An arginine on a β-strand stood out in this site on the small ribosomal subunit protein bS16 from Campylobacterales. It shared the surface with a histidine, a loop tryptophan, several hydrophobic strand residues and an acidic stretch leading into a helix.

Target sequence: MTVIRLTRMGRKKRPFYRLAVTDSRKRRDGGWIELIGHYNPMNEEKTLVVDNERLDYWLSTGAQMSDRVKKITGR

Starting nanobody (VHH): QWQLVESGGGLVQAGGSLRLSCTASGFTSPIYIMGWYRQTAGNEREWVAFIFISGNTTYADSVKGRFTISRDNAKNTVYLQMNSLKPEDTAVYYCAADAEDGDGLSWGQGTPVTVSS

Folding the sequences together gives this model.
Amino acid sequence: MTVIRLTRMGRKKRPFYRLAVTDSRKRRDGGWIELIGHYNPMNEEKTLVVDNERLDYWLSTGAQMSDRVKKITGR
Amino acid sequence: QWQLVESGGGLVQAGGSLRLSCTASGFTSPIYIMGWYRQTAGNEREWVAFIFISGNTTYADSVKGRFTISRDNAKNTVYLQMNSLKPEDTAVYYCAADAEDGDGLSWGQGTPVTVSS
Repeated sequence: MTVIRLTRMGRKKRPFYRLAVTDSRKRRDGGWIELIGHYNPMNEEKTLVVDNERLDYWLSTGAQMSDRVKKITGR
Repeated sequence: QWQLVESGGGLVQAGGSLRLSCTASGFTSPIYIMGWYRQTAGNEREWVAFIFISGNTTYADSVKGRFTISRDNAKNTVYLQMNSLKPEDTAVYYCAADAEDGDGLSWGQGTPVTVSS
């Protein structure tokens, strides 16, 4: 099952997230298929940058979003 | 360890144009996202534009219609064409990139842009 989730990255006091397409059958510490965005929750604007065409494609294939991804994207 | 090198910054009058470039070297995996941030004194770095490995682009509202981002995947180079520049665009512009084996965004040294009124 393909899952779209946030992967925490960046410096300890300035966390930064990648929006990643993953296979839920694989371990969480690796094996993502595609990176399709970034989320910075630490700035005042909480900047979310998404490749919407790639997001739409993966959703059309039956990929599921994590709860956090649903909240930040409004999908 | 990979490295980002920016160029193209400088002094320009309002209404003018500049083209920034940034070349990435030393990578071991695909660079999924390249782009630009900018920073004024005393403020956080502000997102400007990103281009994805797919070729899709996204822009901050403040630059939409005036700035155009592009990339040459063969050269691992990203460009920012900045038109109709305003004094508010004055900042240090940082190249940013995210690769599969990176520990987050990688940053260049920055290239200063000054837009005089």

All structures and outcomes here were computed, with no affinity measurement behind them. Numbering is sequential along each chain and follows no antibody scheme.

Initially, the binder's CDR2 covered target V49 and D51, while CDR3 engaged target R18. Each round changed the template, meaning the best binder so far.

## Round 1: CDR2 and CDR3

F52N/A99Y/G104W ranked far worse than the starting design and could not be placed reliably. Binder F52 had rested against target I36, G37, V49, V50 and D51, a largely nonpolar patch that asparagine would cover poorly. The two new rings may also have crowded target R18.

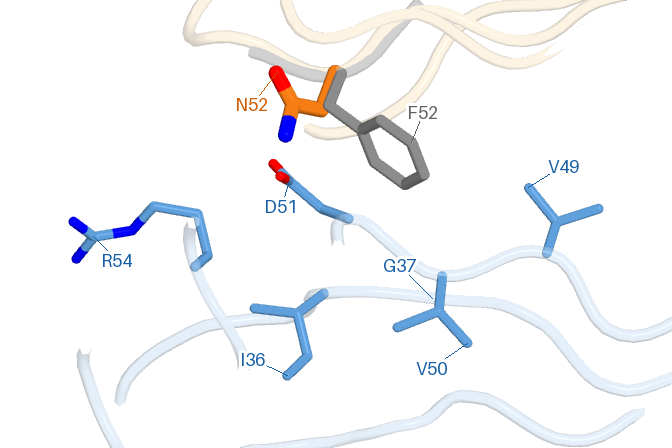
F52N on the template pose near target I36, G37, V49, V50, D51 and R54, with the old side chain gray, the new orange and target residues blue. Dashes in these pictures mark polar contacts in a single prediction; the text goes by what most predictions agree on, which may be fewer bonds.

## Round 2: Positions 50 and 52

F50L/F52M gave a much poorer predicted binder, with an uncertain pose. Both phenylalanines had touched target V49. Their replacements were still hydrophobic, suggesting that shape mattered too.

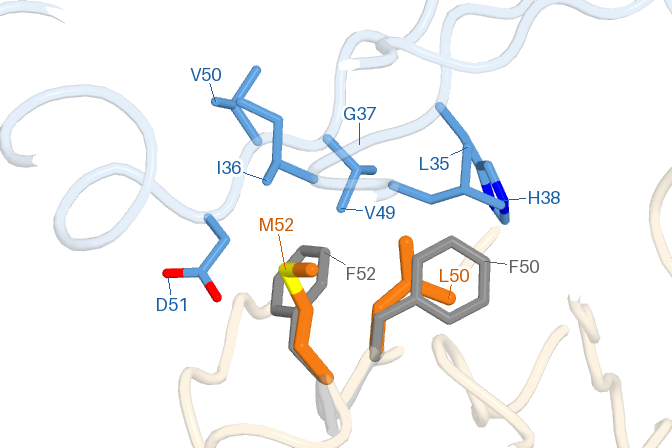
F50L/F52M on the template pose, with target L35 to H38 and V49 to D51.

## Round 3: CDR1 and CDR3

Y32F/I33R/G102E ranked far worse. Binder Y32 had lain against target L35, I33 had grazed target H38, and the G102 backbone had hydrogen-bonded to target R18. No dependable pose emerged to show which change did the harm.

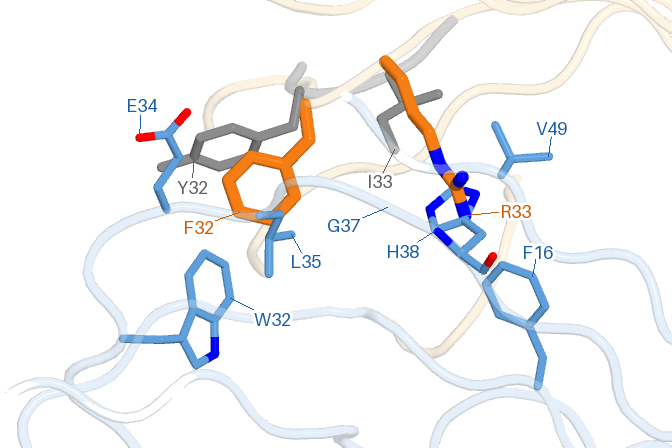
Y32F/I33R on the template pose, near target W32, L35 and H38.

## Round 4: Two valines

With F50V/F52V, the design ranked far worse and had no reliable placement. Valine is short, and probably could not span the target surface from I36 to D51 that binder F52 had covered.

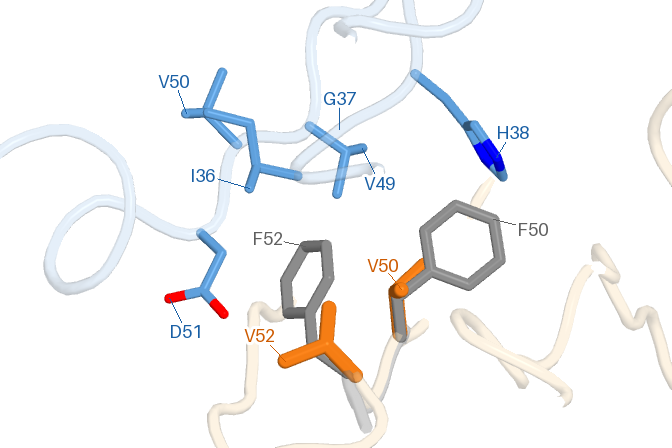
F50V/F52V on the template pose, facing target I36, V49 and D51.

## Round 5: Positions 54 and 99

S54D/A99Y was a far poorer predicted binder, its pose unresolved. Binder S54 had hydrogen-bonded to target D51, which an aspartate might repel. Tyrosine could also have disturbed the bond between the binder's A99 backbone and target R18.

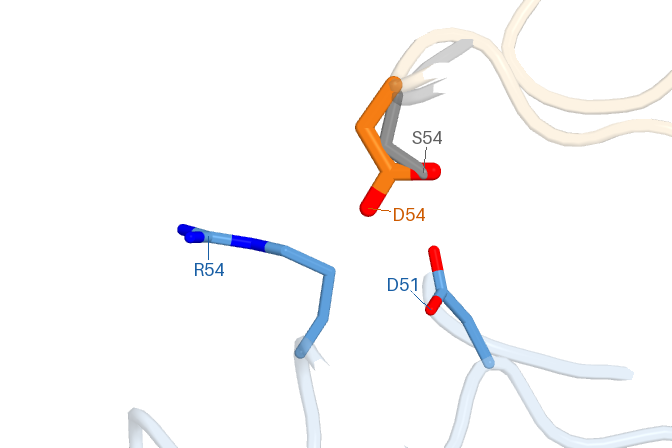
S54D on the template pose, beside target D51 and R54.

## Round 6: Three aromatics

N56W/D98Y/L105Y ranked far worse. It replaced the side chains that had hydrogen-bonded to target D51 and E53, formed a salt bridge with R18, and touched F16 and H38. Without a trustworthy pose, lost polar bonds and excess bulk both remained plausible causes.

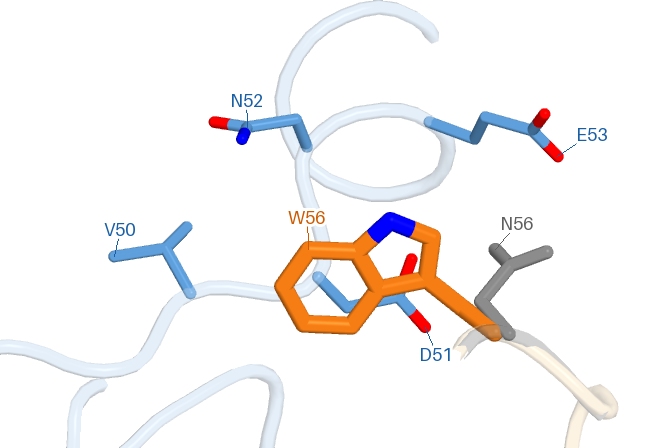
N56W on the template pose, alongside target V50 to E53.

## Round 7: Threonine and leucine

F50T/F52L also ranked far worse, with no settled pose. All three attempts to replace both binder rings over target V49 had now fared alike, implying that at least one ring was important.

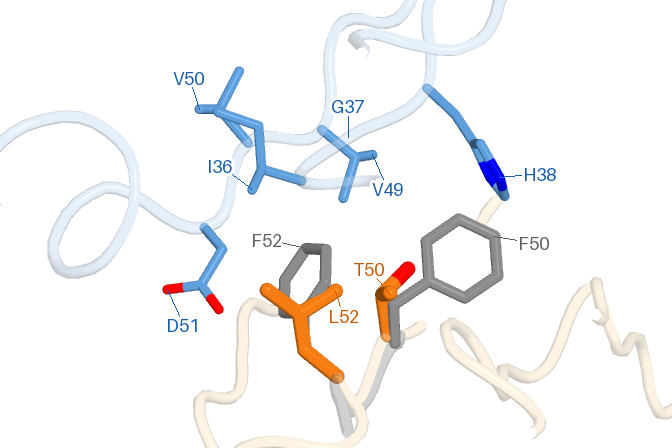
F50T/F52L on the template pose, opposite target I36, G37 and V49.

## Round 8: The CDR3 acids

D98L/E100D made a poorer predicted binder. It removed the charge paired with target R18 and shortened the side chain lying on target W32. Either could have mattered, but the new pose was too uncertain to tell.

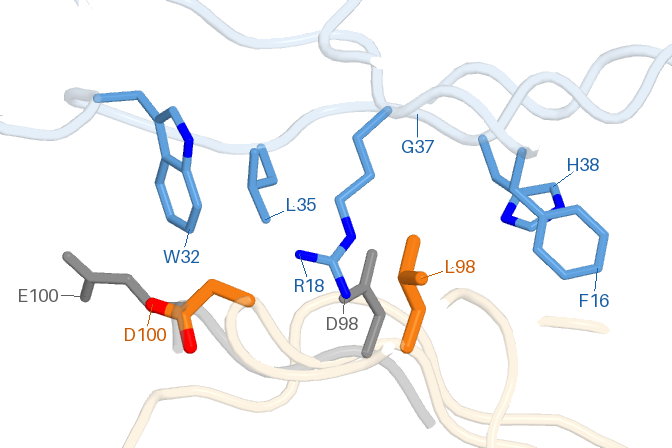
D98L/E100D with target F16, R18, W32 and H38.

## Round 9: Two leucines

D98L/E100L ranked worse, again without a reliable pose. Leucine could in principle suit the ring of target W32, but any benefit may have been outweighed by losing the salt bridge to target R18.

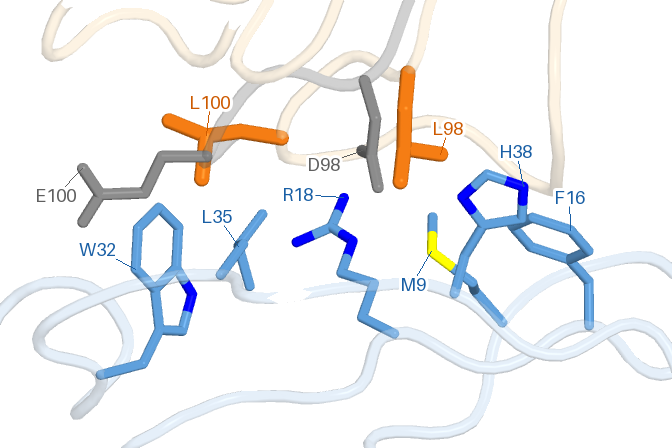
D98L/E100L among target M9, F16, R18 and W32.

## Round 10: Positions 50 and 100

F50V/E100Q ranked better and became the template. Binder V50 still touched target V49, and Q100 still lay on target W32. Binder Y32 gained contact with target E34, while N56 lost its packing against target E53 and A99 its backbone bond to target R18.

These contacts did not clearly explain the gain, although a neutral amide may be easier to bury against tryptophan than a carboxylate. The tolerance for V50 pointed to F52V as the likely problem in round 4.

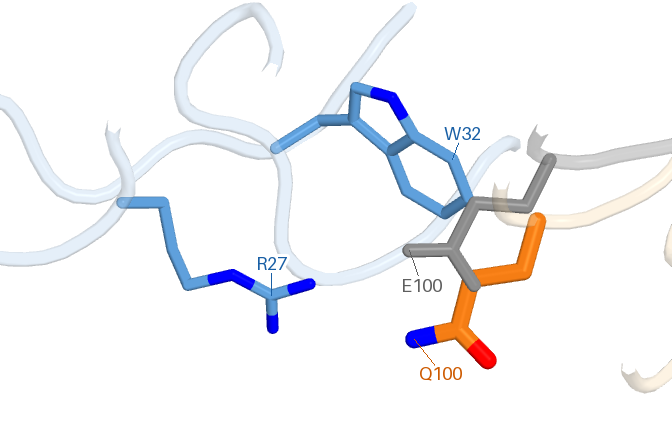
E100Q beside target R27 and W32.

## Round 11: Positions 32 and 33

Y32S/I33E produced a far better predicted binder and was carried forward. Binder I33 had leaned on target G37 and H38, whereas glutamate both touched H38 and hydrogen-bonded to it, plausibly a better match for the polar ring. The smaller binder S32 kept contact with target L35 but gave up W32 and E34.

Elsewhere, the backbones of binder A99 and Q100 gained bonds to target R18. Losses included binder F52's contact with target I36 and N56's hydrogen bond to target E53.

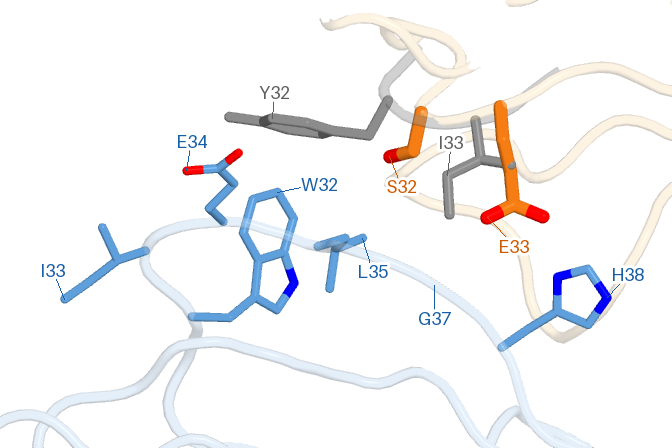
Y32S/I33E with target W32, E34, L35, G37 and H38.

## Round 12: Tyrosine and lysine

F52Y/S54K ranked far worse than the new template, and its placement was doubtful. Binder F52 had covered target V49 to D51, while S54 had bonded to target D51 and touched R54. The added hydroxyl may not have fitted, or that arginine may have repelled the lysine.

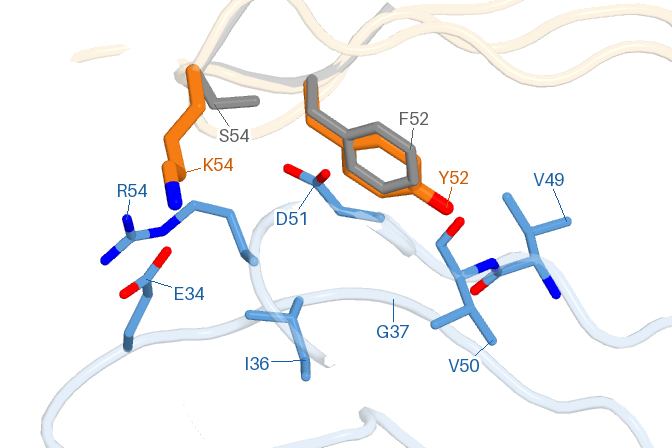
F52Y/S54K on the template pose, near target V49, D51 and R54.

## Round 13: Aspartate and asparagine

A much poorer predicted binder came from F52D/S54N, with no credible pose. Aspartate removed the binder's ring from target V49 and V50 and brought a like charge toward target D51, both probably costly.

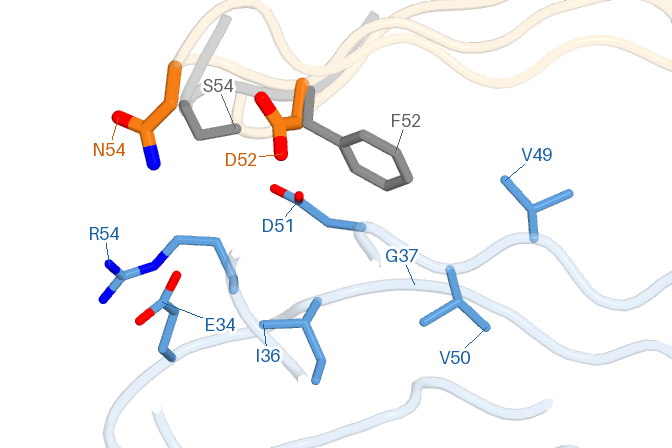
F52D/S54N on the template pose, facing target V49, V50, D51 and R54.

## Round 14: Two serines

S32A/S54T ranked far worse and left the pose uncertain. Binder S32 had touched target L35, and S54 had bonded to target D51. Threonine's extra methyl may have upset that bond, but the contacts did not explain so large a drop.

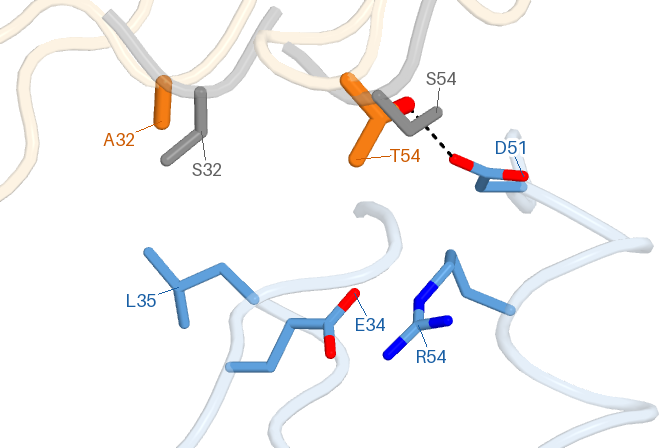
S32A/S54T with target E34, L35, D51 and R54.

## Round 15: Positions 33 and 104

E33Y/G104E was a far poorer predicted binder. Tyrosine kept both the packing and the hydrogen bond with target H38, and binder E104, like the glycine, only brushed target M9. Binder Q100 lost its backbone bond to target R18. With so much preserved, the cause may have been the relocated charge or the loss of glycine's flexibility.

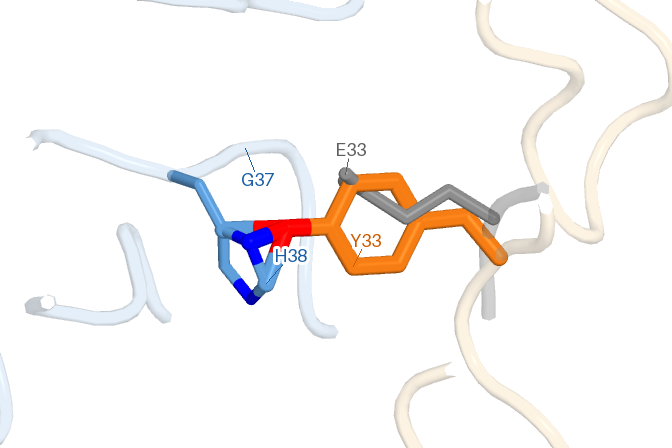
E33Y beside target G37 and H38.

## Round 16: Positions 32, 98 and 99

S32Y/D98L/A99T ranked better and became the template. In place of the salt bridge, binder L98 nestled against target F16, R18 and H38. Binder T99 kept the backbone bond to target R18 and the restored Y32 touched target L35, while binder W47 lost contact with target T47.

D98L had appeared in two poorer designs in rounds 8 and 9. Its hydrophobic packing may have paid off only once binder E33 and Q100 were present, though it was never tested alone.

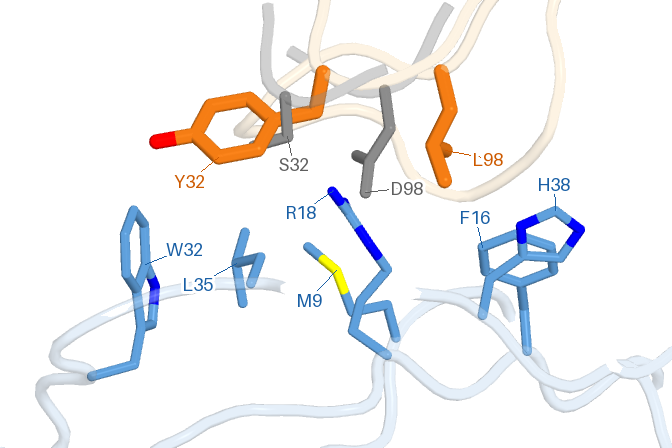
S32Y/D98L among target F16, R18, L35 and H38.

## Round 17: Positions 34 and 100

M34R/Q100A ranked about the same and was not kept. Neither residue at binder position 34 made lasting contact with the target. Binder A100 retained the backbone bond to target R18 and the contact with W32, suggesting that glutamine's amide was dispensable.

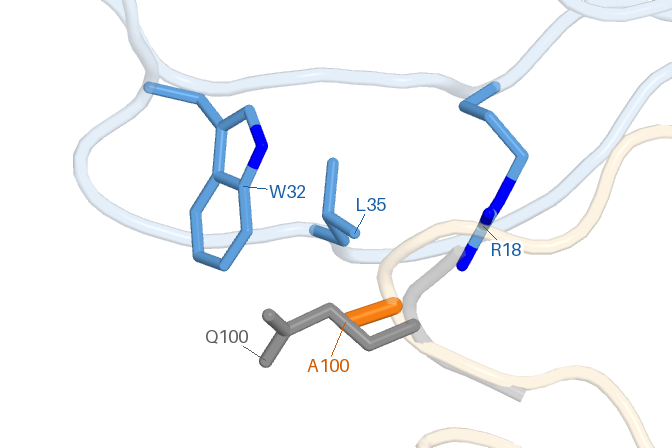
Q100A with target R18, W32 and L35.

## Round 18: Tyrosine and glutamate

F52Y/S54E ranked far worse, and the binder adopted a different pose. Its Y52 now met target R18 and H38, and E54 formed a salt bridge with that arginine. Repulsion from target D51 may have helped displace CDR2, and the new bonds evidently did not compensate.

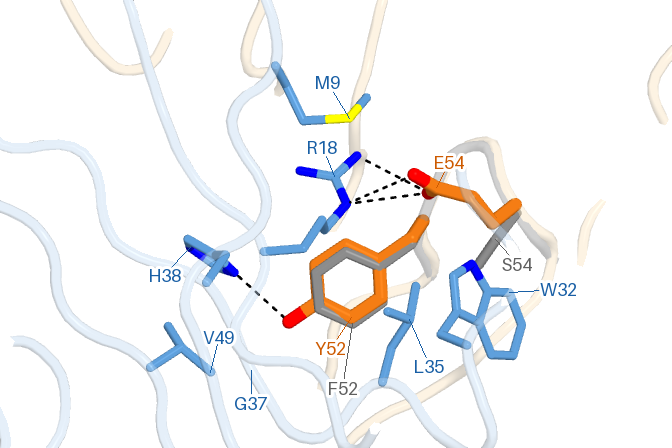
F52Y/S54E near target R18, W32 and H38, with the template laid onto the variant's pose.

## Round 19: Positions 33 and 100

E33D/Q100A yielded a much poorer predicted binder. The shorter D33 lost the hydrogen bond to target H38 and scarcely reached it. Binder L98 also lost that histidine, and A100 no longer touched target W32. Since Q100A had been tolerated in round 17, E33D was the likelier cause.

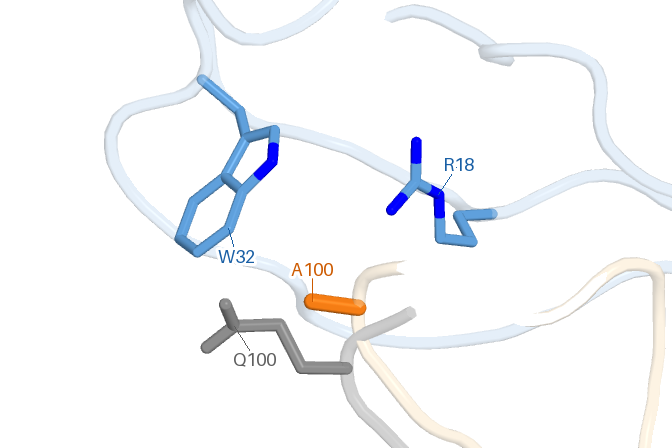
Q100A beside target R18 and W32.

## What the predictions favored

The best design came from round 16. It carried I33E/F50V/D98L/A99T/E100Q and ranked far better than the start, with a confidently predicted interface.

Final sequence: QWQLVESGGGLVQAGGSLRLSCTASGFTSPIYEMGWYRQTAGNEREWVAVIFISGNTTYADSVKGRFTISRDNAKNTVYLQMNSLKPEDTAVYYCAALTQDGDGLSWGQGTPVTVSS

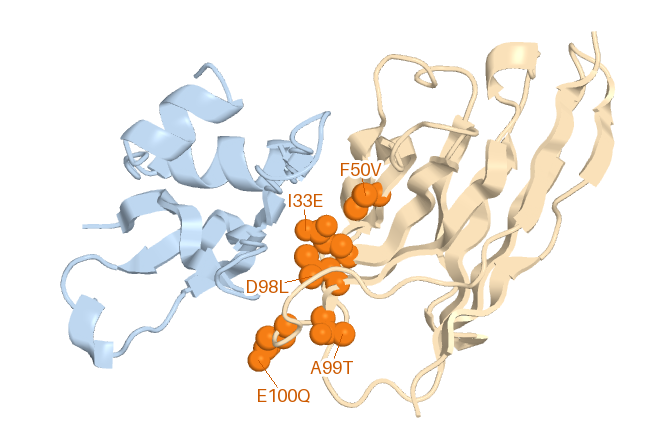
The final complex, with the target pale blue, the binder pale orange and side chains differing from the start as orange spheres.

Around target V49 to D51, the predictions favored phenylalanine at binder position 52, with the small polar S54 and N56 hydrogen-bonding to target D51. Valine sufficed at binder position 50. Target H38 was best served by the reach and charge of binder E33, and also bonded to framework Y37. At target R18, the favored arrangement combined packing from binder L98 with backbone bonds from positions 99 and 100, where neutral side chains served.

The predictions argued against replacing binder F52, enlarging or charging S54, shortening E33, or putting tyrosine at position 99. Because changes always came in groups, each of these preferences remained an inference.